# Substitutions in a minibinder against an Rrf2 family regulator

The target was an Rrf2 family transcriptional regulator from Bacteroidota.

Target sequence: MLSNTCKYAIRALIYLGRFSDGKGTKIGIKKISSELDIPTPFLGKILQNLVKQKVLVSTKGPNGGFGLGKPKDEISLYDIVSIIDGEDFFKNCLISMEPCSTHHEQGQPCPVHKSFSEVREKLYKFYCETTLATVIDDMEGHEDLIKM

Starting binder sequence: SSAEEEEERLFEEYMDAMEEDDEAKIRRLLRKLVKVALELENREYTIIYAALLVEDFGDEGGLKVLKRVLAQ

Structure prediction before any mutation:
């Protein structure tokens, strides 16, 4: 299940992808915070992590703020989750607190390994293939669900 | 109002320091942000800034603030 931090990051990216006009216009953190109802100190950490990974860019000054650092069709959900929660989300065993690879090395695969591997592969593929652009396009007509 | 303006300026400096990866400046600014959030009586901001100090730096002062605020 996605962390709350990752959900906030996705919501922020959707907002920036919809309302950054592609001319280098940036949106200030106070506006993003108020529109999404995310506390500014928490949002600031999220946005700077995304800037460090070049998913976002920031500019300083009175007209400064945040915008996308890549085209929205080049930002996958896998990228966002990996940045915020790490790759362990995709590797964890359903039953054990350890990765499935750990159980394989010990010669004792987890009880649901085969069935869970198939689910994990589909989940991995979904996250890799779903981009910010896809999410934004799918949300047309559902804007009320994300308070945008 | 003056404390609110100070928080805003400190937060901007903190965001810049994070972009520059200046760890000493980040820690110093977070300590100032905790202090001004306490002055503003903003419990939510106080908790978040103090948690960042603990998470990123293991800051004992930040931990003391968290324990005090969460005990109330």
């Amino acid at each position: 299940m996605l962390s709350n931090t990752c959900k906030y990051a996705i919501r922020a990216l959707i907002y920036l992808g919809r309302f950054s006009d592609g001319k280098g216009t940036k949106i200030g953190i106070k506006k993003i915070s108020s529109e999404l109802d995310i506390p500014t100190p928490f949002l600031g950490k999220i946005l700077q992590n995304l800037v460090k990974q070049k998913v976002l860019v920031s500019t300083k000054g009175p007209n400064g703020g945040f915008g996308l650092g890549k085209p929205k069709d080049e930002i996958s959900l896998y990228d966002i989750v990996s940045i915020i929660d790490g790759e362990d989300f995709f590797k964890n065993c359903l039953i054990s607190m350890e990765p499935c690879s750990t159980h394989h090395e010990q010669g004792q695969p987890c009880p649901v390994h085969k069935s869970f591997s198939e689910v994990r592969e589909k989940l991995y593929k979904f996250y890799c293939e779903t981009t910010l652009a896809t999410v934004i396009d799918d949300m047309e007509g559902h804007e009320d669900l994300i308070k945008m | 109002s003056s404390a609110e303006e100070e928080e805003e300026r400190l937060f901007e400096e903190y965001m810049d320091a994070m972009e520059e990866d200046d760890e000493a400046k980040i820690r110093r600014l977070l300590r100032k942000l905790v202090k001004v959030a306490l002055e503003l009586e903003n419990r939510e901001y106080t908790i978040i800034y103090a948690a960042l100090l603990v998470e990123d730096f293991g800051d004992e002062g930040g931990l003391k603030v968290l324990k005090r605020v969460l005990a109330q």

All structures and effects were computed predictions, and none was confirmed by experiment.

## Step 1

Tyr45→Ser, Ile48→Met and Asp56→Glu altered binder helix 3. Tyr45 had rested on target Pro41, Ile48 had covered target Pro39, Pro41 and Phe42, and Asp56 had formed a salt bridge with target Lys45. The predicted outcome was a large loss of affinity, so the starting design remained the incumbent. The variant could not be placed reliably on the target. Disrupted packing over the prolines was a plausible cause, although no substitution was tested alone.

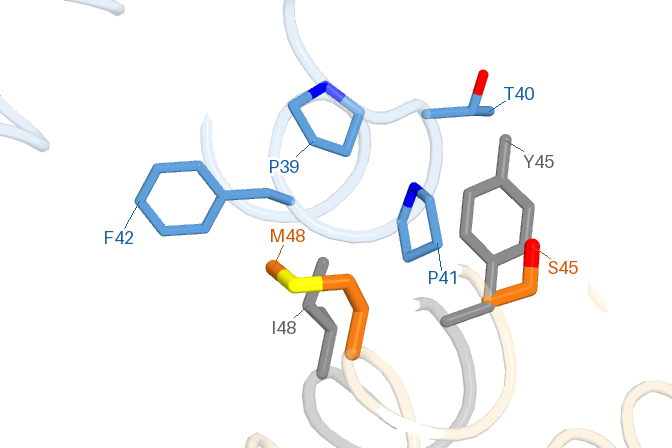
Ile48→Met and Tyr45→Ser near target Pro39, Thr40, Pro41 and Phe42, with old side chains gray, new ones orange and target residues blue. Dashes in these pictures mark polar contacts in a single prediction; a bond that most other predictions lack is treated as absent in the text.

## Step 2

Glu4→Ala and Glu19→Gln changed binder helix 1, where Glu4 had lacked a stable partner and Glu19 had hydrogen-bonded to target Ser58. In this binder, the pair did not appreciably alter predicted binding and was not kept. Gln19 only grazed target Gln48, Val51, Lys52 and Ser58, suggesting that the hydrogen bond had contributed little.

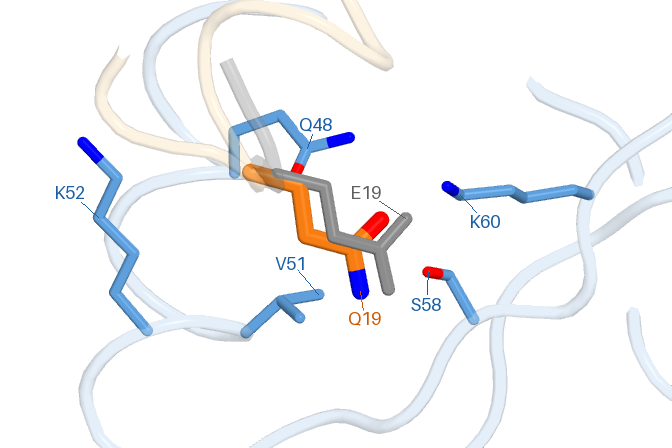
Glu19→Gln beside target Gln48, Val51, Lys52, Ser58 and Lys60.

## Step 3

Tyr14→Trp was combined with Glu19→Gln in helix 1. Tyr14 had brushed target Lys45, while Glu19 had bonded to target Ser58. Against the incumbent, modelled binding was stronger, and both substitutions were carried forward.

Trp14 packed against target Pro41, and Gln19 made only light contacts. Binder Glu8 lost its packing on target Lys30, as did binder Phe11 on target Pro41. Since Gln19 had been part of a neutral pair in step 2, the gain probably came from the larger indole ring reaching the proline, whose ring pairs well with aromatic faces.

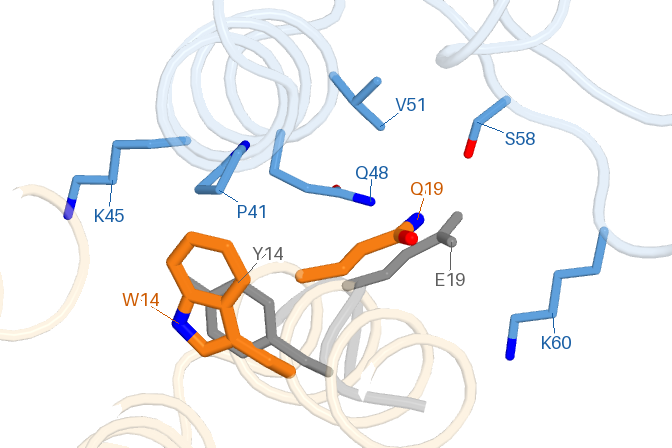
Tyr14→Trp and Glu19→Gln with target Pro41, Lys45, Gln48, Val51, Ser58 and Lys60.

## Step 4

The binder received Glu41→Arg in a loop, Leu52→Asn in helix 3 and Lys64→Arg in helix 4. Only Leu52 had held a steady contact, lying against target Lys45. If these substitutions were made, binding would be expected to stay about the same, and the incumbent stood. Asn52 hydrogen-bonded to that lysine, perhaps compensating for the lost nonpolar packing.

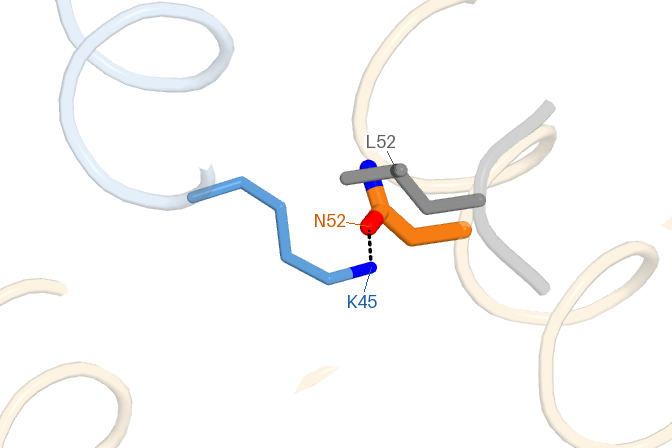
Leu52→Asn beside target Lys45.

## Step 5

Leu52→Asn again replaced the leucine on target Lys45, now with Glu23→Gln at a noncontacting position in helix 2. Predicted binding stayed level, and neither was retained. The hydrogen bond to the lysine reappeared, consistent with a roughly even exchange of packing for a polar contact.

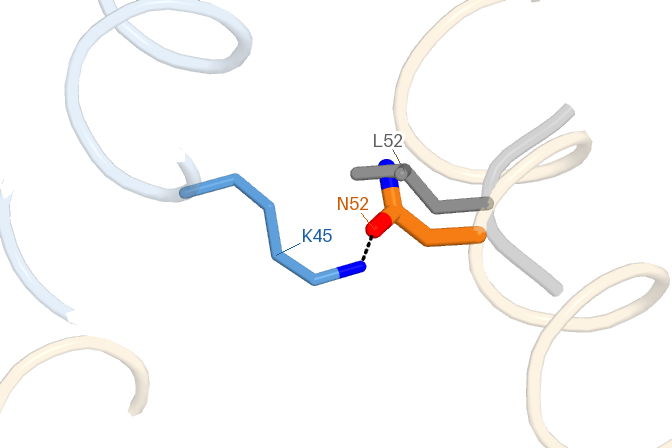
Leu52→Asn and target Lys45.

## Step 6

Glu8→Leu and Met15→Lys both fell in helix 1. Glu8 had formed a salt bridge with target Lys30. Met15 had nestled against target Gly44, Gln48 and Phe66, with a backbone hydrogen bond to the glutamine. The pair appeared highly detrimental to predicted binding and was discarded. No dependable binding geometry emerged. A charge in the methionine's largely nonpolar site may have been costly, as may removal of the salt bridge.

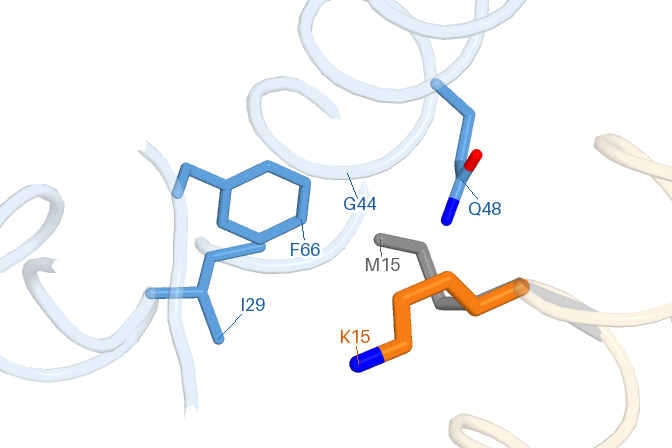
Met15→Lys, overlaid on the earlier design's pose, with target Ile29, Gly44, Gln48 and Phe66.

## Step 7

Glu7→Ala and Glu13→Gln removed two helix 1 charges that had no lasting contact with the target. The predicted outcome was essentially no change in affinity, leaving the incumbent in place. Neither replacement engaged the target, which probably explained the indifference.

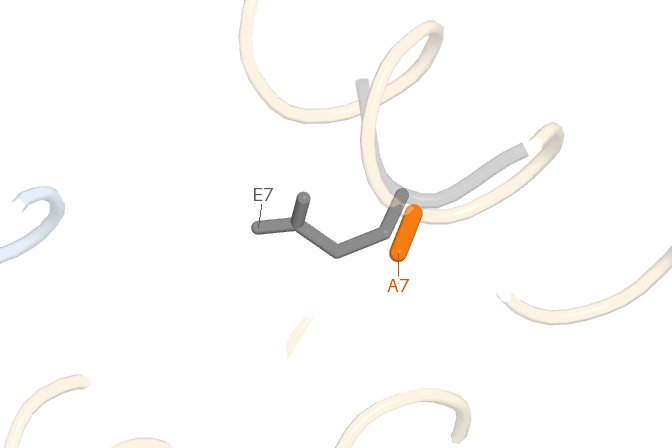
Glu7→Ala, with no target residue near enough to draw.

## Step 8

Ala24→Pro in helix 2 and Val65→Thr in helix 4 replaced residues outside the interface. In this binder, they left computed binding about the same and were not adopted. Both new residues also lacked target partners, and any strain from proline in a helix apparently did not reach the binding surface.

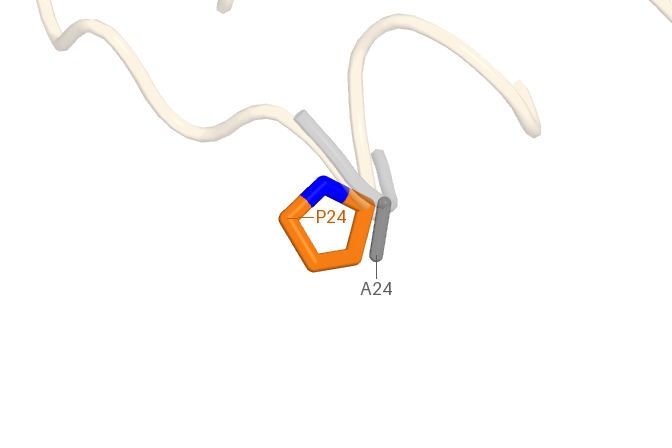
Ala24→Pro, with no target residue within drawing range.

## Step 9

Trp14→Tyr restored the original helix 1 residue, alongside Tyr49→Leu in helix 3. Both outgoing rings had leaned on target Pro41. Relative to the incumbent, predicted binding was far weaker, and the variant was rejected. Its position on the target was uncertain. Tyr14 had been compatible with a defined complex earlier, so losing the Tyr49 ring, alone or together with the indole, was the likelier cause.

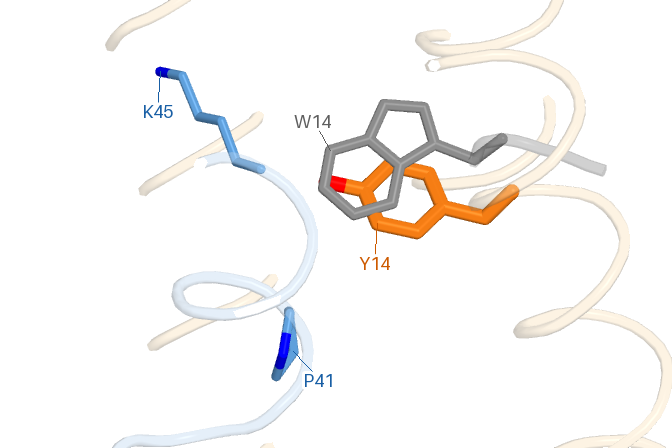
Trp14→Tyr near target Pro41 and Lys45.

## Step 10

Glu8→Asp, Phe11→Ile and Leu52→Ala made three binder side chains smaller. Glu8 had paired with target Lys30, Phe11 had covered target Ile29 and Thr40, and Leu52 had met target Lys45. With these substitutions, binding would be expected to suffer severely, and none was kept.

Asp8 preserved the salt bridge, but Ile11 scarcely reached target Thr40 and Ala52 only skimmed target Lys45. Binder Met15 lost its backbone hydrogen bond. New packing by Met15 on target Ile29 and by binder Tyr45 on target Pro39 apparently could not offset these losses.

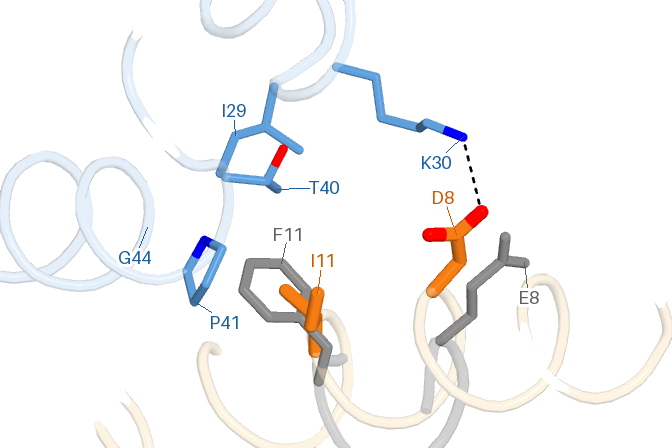
Phe11→Ile and Glu8→Asp with target Ile29, Lys30, Thr40, Pro41 and Gly44.

## Step 11

Leu33→Ala, Leu52→Phe and Arg68→Glu changed binder helices 2, 3 and 4, respectively. Of the old residues, only Leu52 had a regular partner, target Lys45. Predicted binding rose, and the variant became the incumbent with all three substitutions.

Phe52 retained the lysine contact and extended to target Pro41 and Phe42, while binder Phe11 gained packing on target Gly44. Ala33 and Glu68 stayed out of the interface. Broader coverage of the nonpolar patch was a reasonable explanation, although Phe52 was not tested separately.

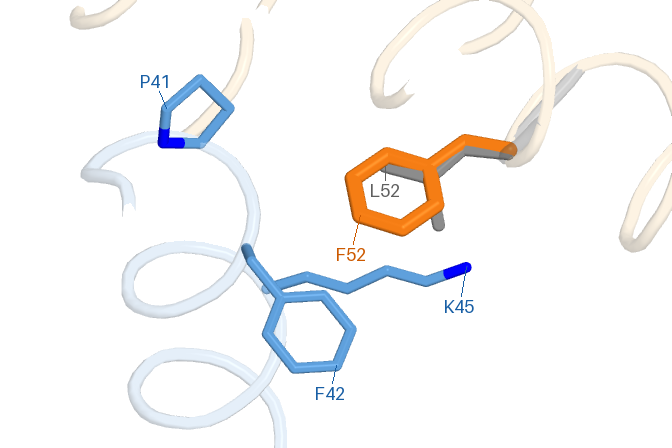
Leu52→Phe beside target Pro41, Phe42 and Lys45.

## Step 12

Gln19→Arg, Glu44→Asp and Phe52→Gln were introduced together. Gln19 had lightly touched target Gln48, Val51 and Ser58, Glu44 had lain against target Pro39, and Phe52 had spanned target Pro41, Phe42 and Lys45. The set appeared strongly detrimental to modelled binding and was dropped. The complex was too uncertain to assign new contacts. Replacing an aromatic ring with an amide over nonpolar surface may have contributed, but the other substitutions could not be excluded.

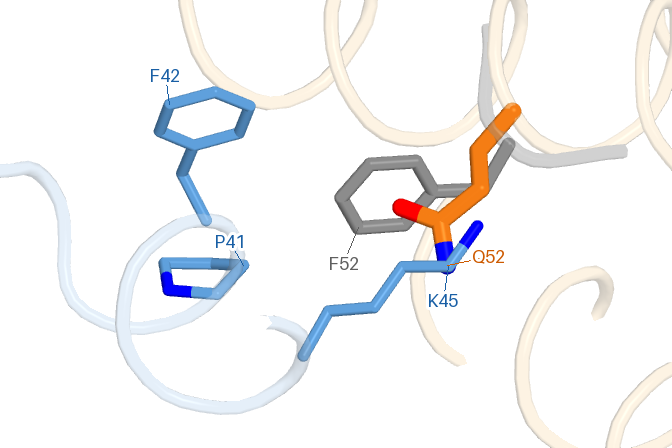
Phe52→Gln, superimposed on the earlier design's pose, with target Pro41, Phe42 and Lys45.

## Step 13

Glu8→Asp was joined by Asp21→Gly in the loop after helix 1 and Gln72→Asn at the binder's end. Glu8 and Asp21 had formed salt bridges with target Lys30 and Lys52, respectively, whereas Gln72 had no stable partner. The prediction was for similar affinity, so the incumbent was unchanged. Asp8 maintained its bridge and Gly21 lost contact, suggesting that the loop's charge pair was dispensable.

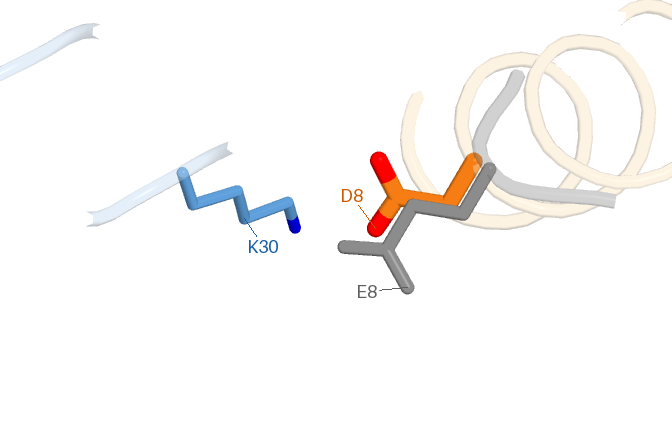
Glu8→Asp beside target Lys30.

## Step 14

Glu8→Lys, Ile48→Met and Asp56→Ile replaced the two acids paired with target Lys30 and Lys45 and the isoleucine over target Pro39, Pro41 and Phe42. In this binder, they sharply reduced predicted binding and were rejected. No trustworthy bound arrangement was obtained. Lost salt bridges, repulsion between lysines and a poorer fit of flexible methionine were all possible causes.

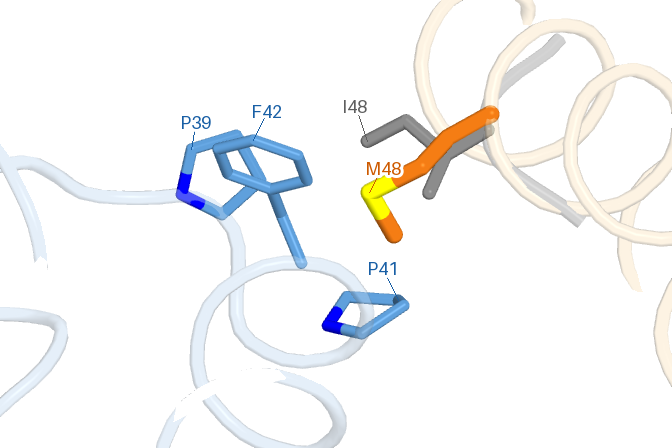
Ile48→Met, laid onto the earlier design's pose, with target Pro39, Pro41 and Phe42.

## Step 15

Phe11→Trp and Asp16→Glu enlarged two helix 1 residues. Phe11 had contacted target Ile29, Thr40 and Gly44, and Asp16 had formed a salt bridge with target Lys60. Compared with the incumbent, computed binding was weaker, and the pair was set aside. Glu16 kept the bridge and added packing on the lysine, while Trp11 held target Ile29 and Thr40 but lost the glycine. The bulkier ring may have sat less closely against the target helix.

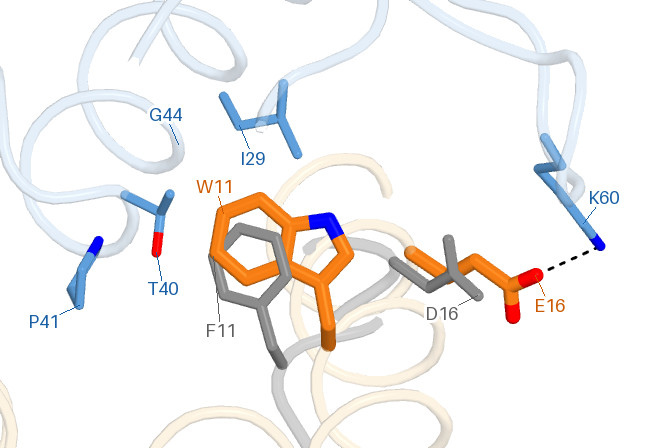
Phe11→Trp and Asp16→Glu with target Ile29, Thr40, Pro41, Gly44 and Lys60.

## Step 16

The binder received Trp14→Phe, Gln19→Asn and Asp21→Glu. Trp14 had rested on target Pro41 and Lys45, Gln19 had brushed target Gln48, Val51 and Ser58, and Asp21 had paired with target Lys52. If these were made, binding would be expected to weaken, so the incumbent stood. Phe14 had no steady contact, Asn19 grazed only target Gln48, and Glu21 kept the salt bridge with added packing. Loss of the indole's reach was a plausible reason, consistent with step 3 but not isolated here.

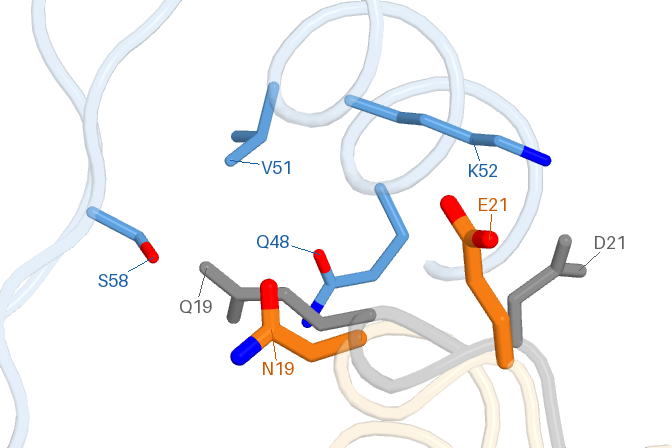
Gln19→Asn and Asp21→Glu near target Gln48, Val51, Lys52 and Ser58.

## Step 17

Met15→Ala shortened the residue seated on target Gly44, Gln48 and Phe66, and Glu44→Gln neutralized the one on target Pro39. Predicted binding dropped steeply, and neither was retained. Binder Gln44 still met the proline, but Ala15 reached only target Gln48, whose backbone gained a hydrogen bond from binder Gln19. The contacts pointed to the vacated methionine site, although the lost charge could also have mattered.

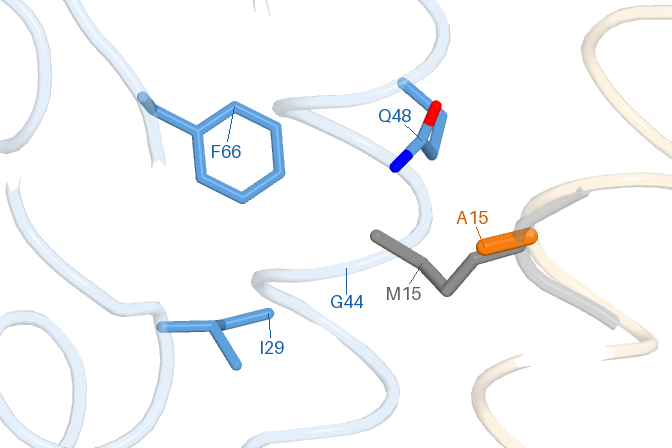
Met15→Ala with target Ile29, Gly44, Gln48 and Phe66.

## Step 18

Glu8→Asp and Met15→Phe changed the partner of target Lys30 and the residue against target Gly44, Gln48 and Phe66. The pair appeared inconsequential for predicted binding and was not adopted. Asp8 kept the salt bridge, and Phe15 lay against target Leu47, Gln48 and Phe66. Binder Gln19 gained packing on target Val51 and a hydrogen bond to the target Gln48 backbone, while binder Tyr45 bonded to target Thr40. Another large nonpolar residue could apparently stand in for methionine.

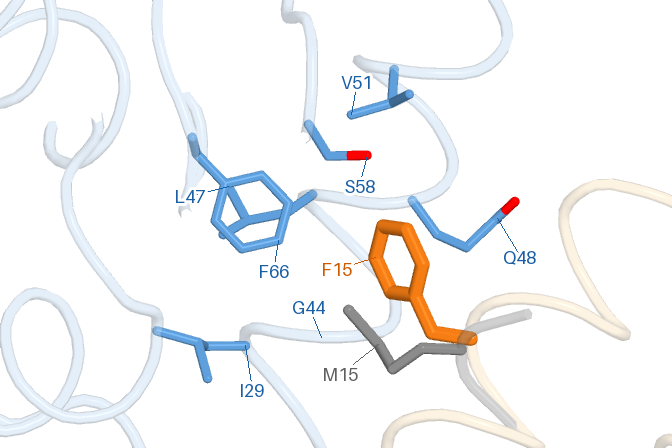
Met15→Phe among target Ile29, Gly44, Leu47, Gln48, Val51, Ser58 and Phe66.

## Step 19

Glu44→Pro and Tyr45→Phe altered helix 3 neighbors that had touched target Pro39 and Pro41, respectively. Against the incumbent, modelled binding was much weaker, and the pair was discarded. Binder Pro44 lost steady contact, whereas Phe45 covered both target prolines. Proline may have disturbed the helix, or the tyrosine hydroxyl may have mattered, but the contacts alone did not explain so large a loss.

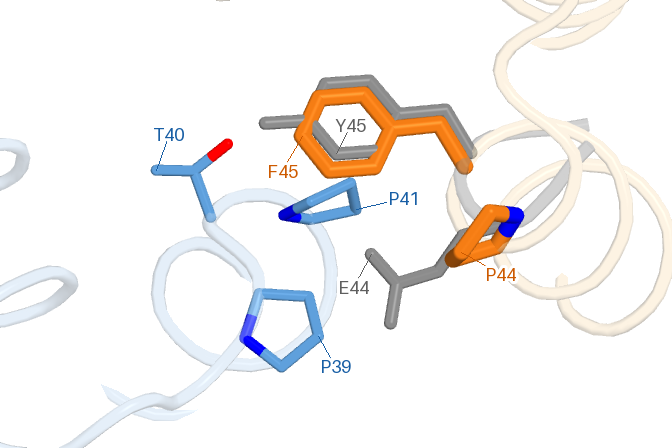
Glu44→Pro and Tyr45→Phe near target Pro39, Thr40 and Pro41.

## Final design and target preferences

The best design arose in step 11 and was predicted to bind far better than the start. It carried Tyr14→Trp, Glu19→Gln, Leu33→Ala, Leu52→Phe and Arg68→Glu.

Final binder sequence: SSAEEEEERLFEEWMDAMQEDDEAKIRRLLRKAVKVALELENREYTIIYAAFLVEDFGDEGGLKVLKEVLAQ

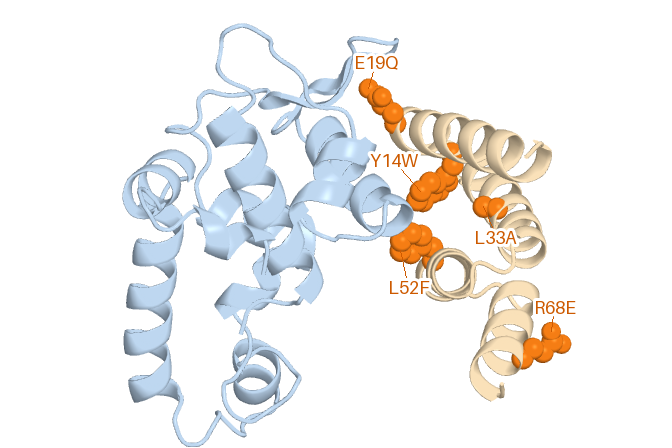
The final complex, with the target pale blue, the binder pale orange and side chains that differ from the start as orange spheres.

The predictions favored enclosing target Pro41 and its nonpolar neighbors with binder Trp14, Tyr45, Ile48, Tyr49 and Phe52. Both gains included a larger aromatic side chain that reached this proline. On helix 1, they also favored phenylalanine at position 11 and a large nonpolar residue, methionine or phenylalanine, at position 15 against target Gln48 and Phe66.

Around this core, binder acids at positions 8, 16, 21 and 56 faced target lysines. Position 8 accepted either acid, and the charge at 21 seemed optional. Substitutions confined to noncontacting positions made little difference. Although substitutions were always tested in groups, the predictions argued against a small or charged residue at binder position 15, isoleucine or tryptophan at 11, proline at 44, removal of the acids at 8 and 56, and thinning of the aromatic cover over target Pro41.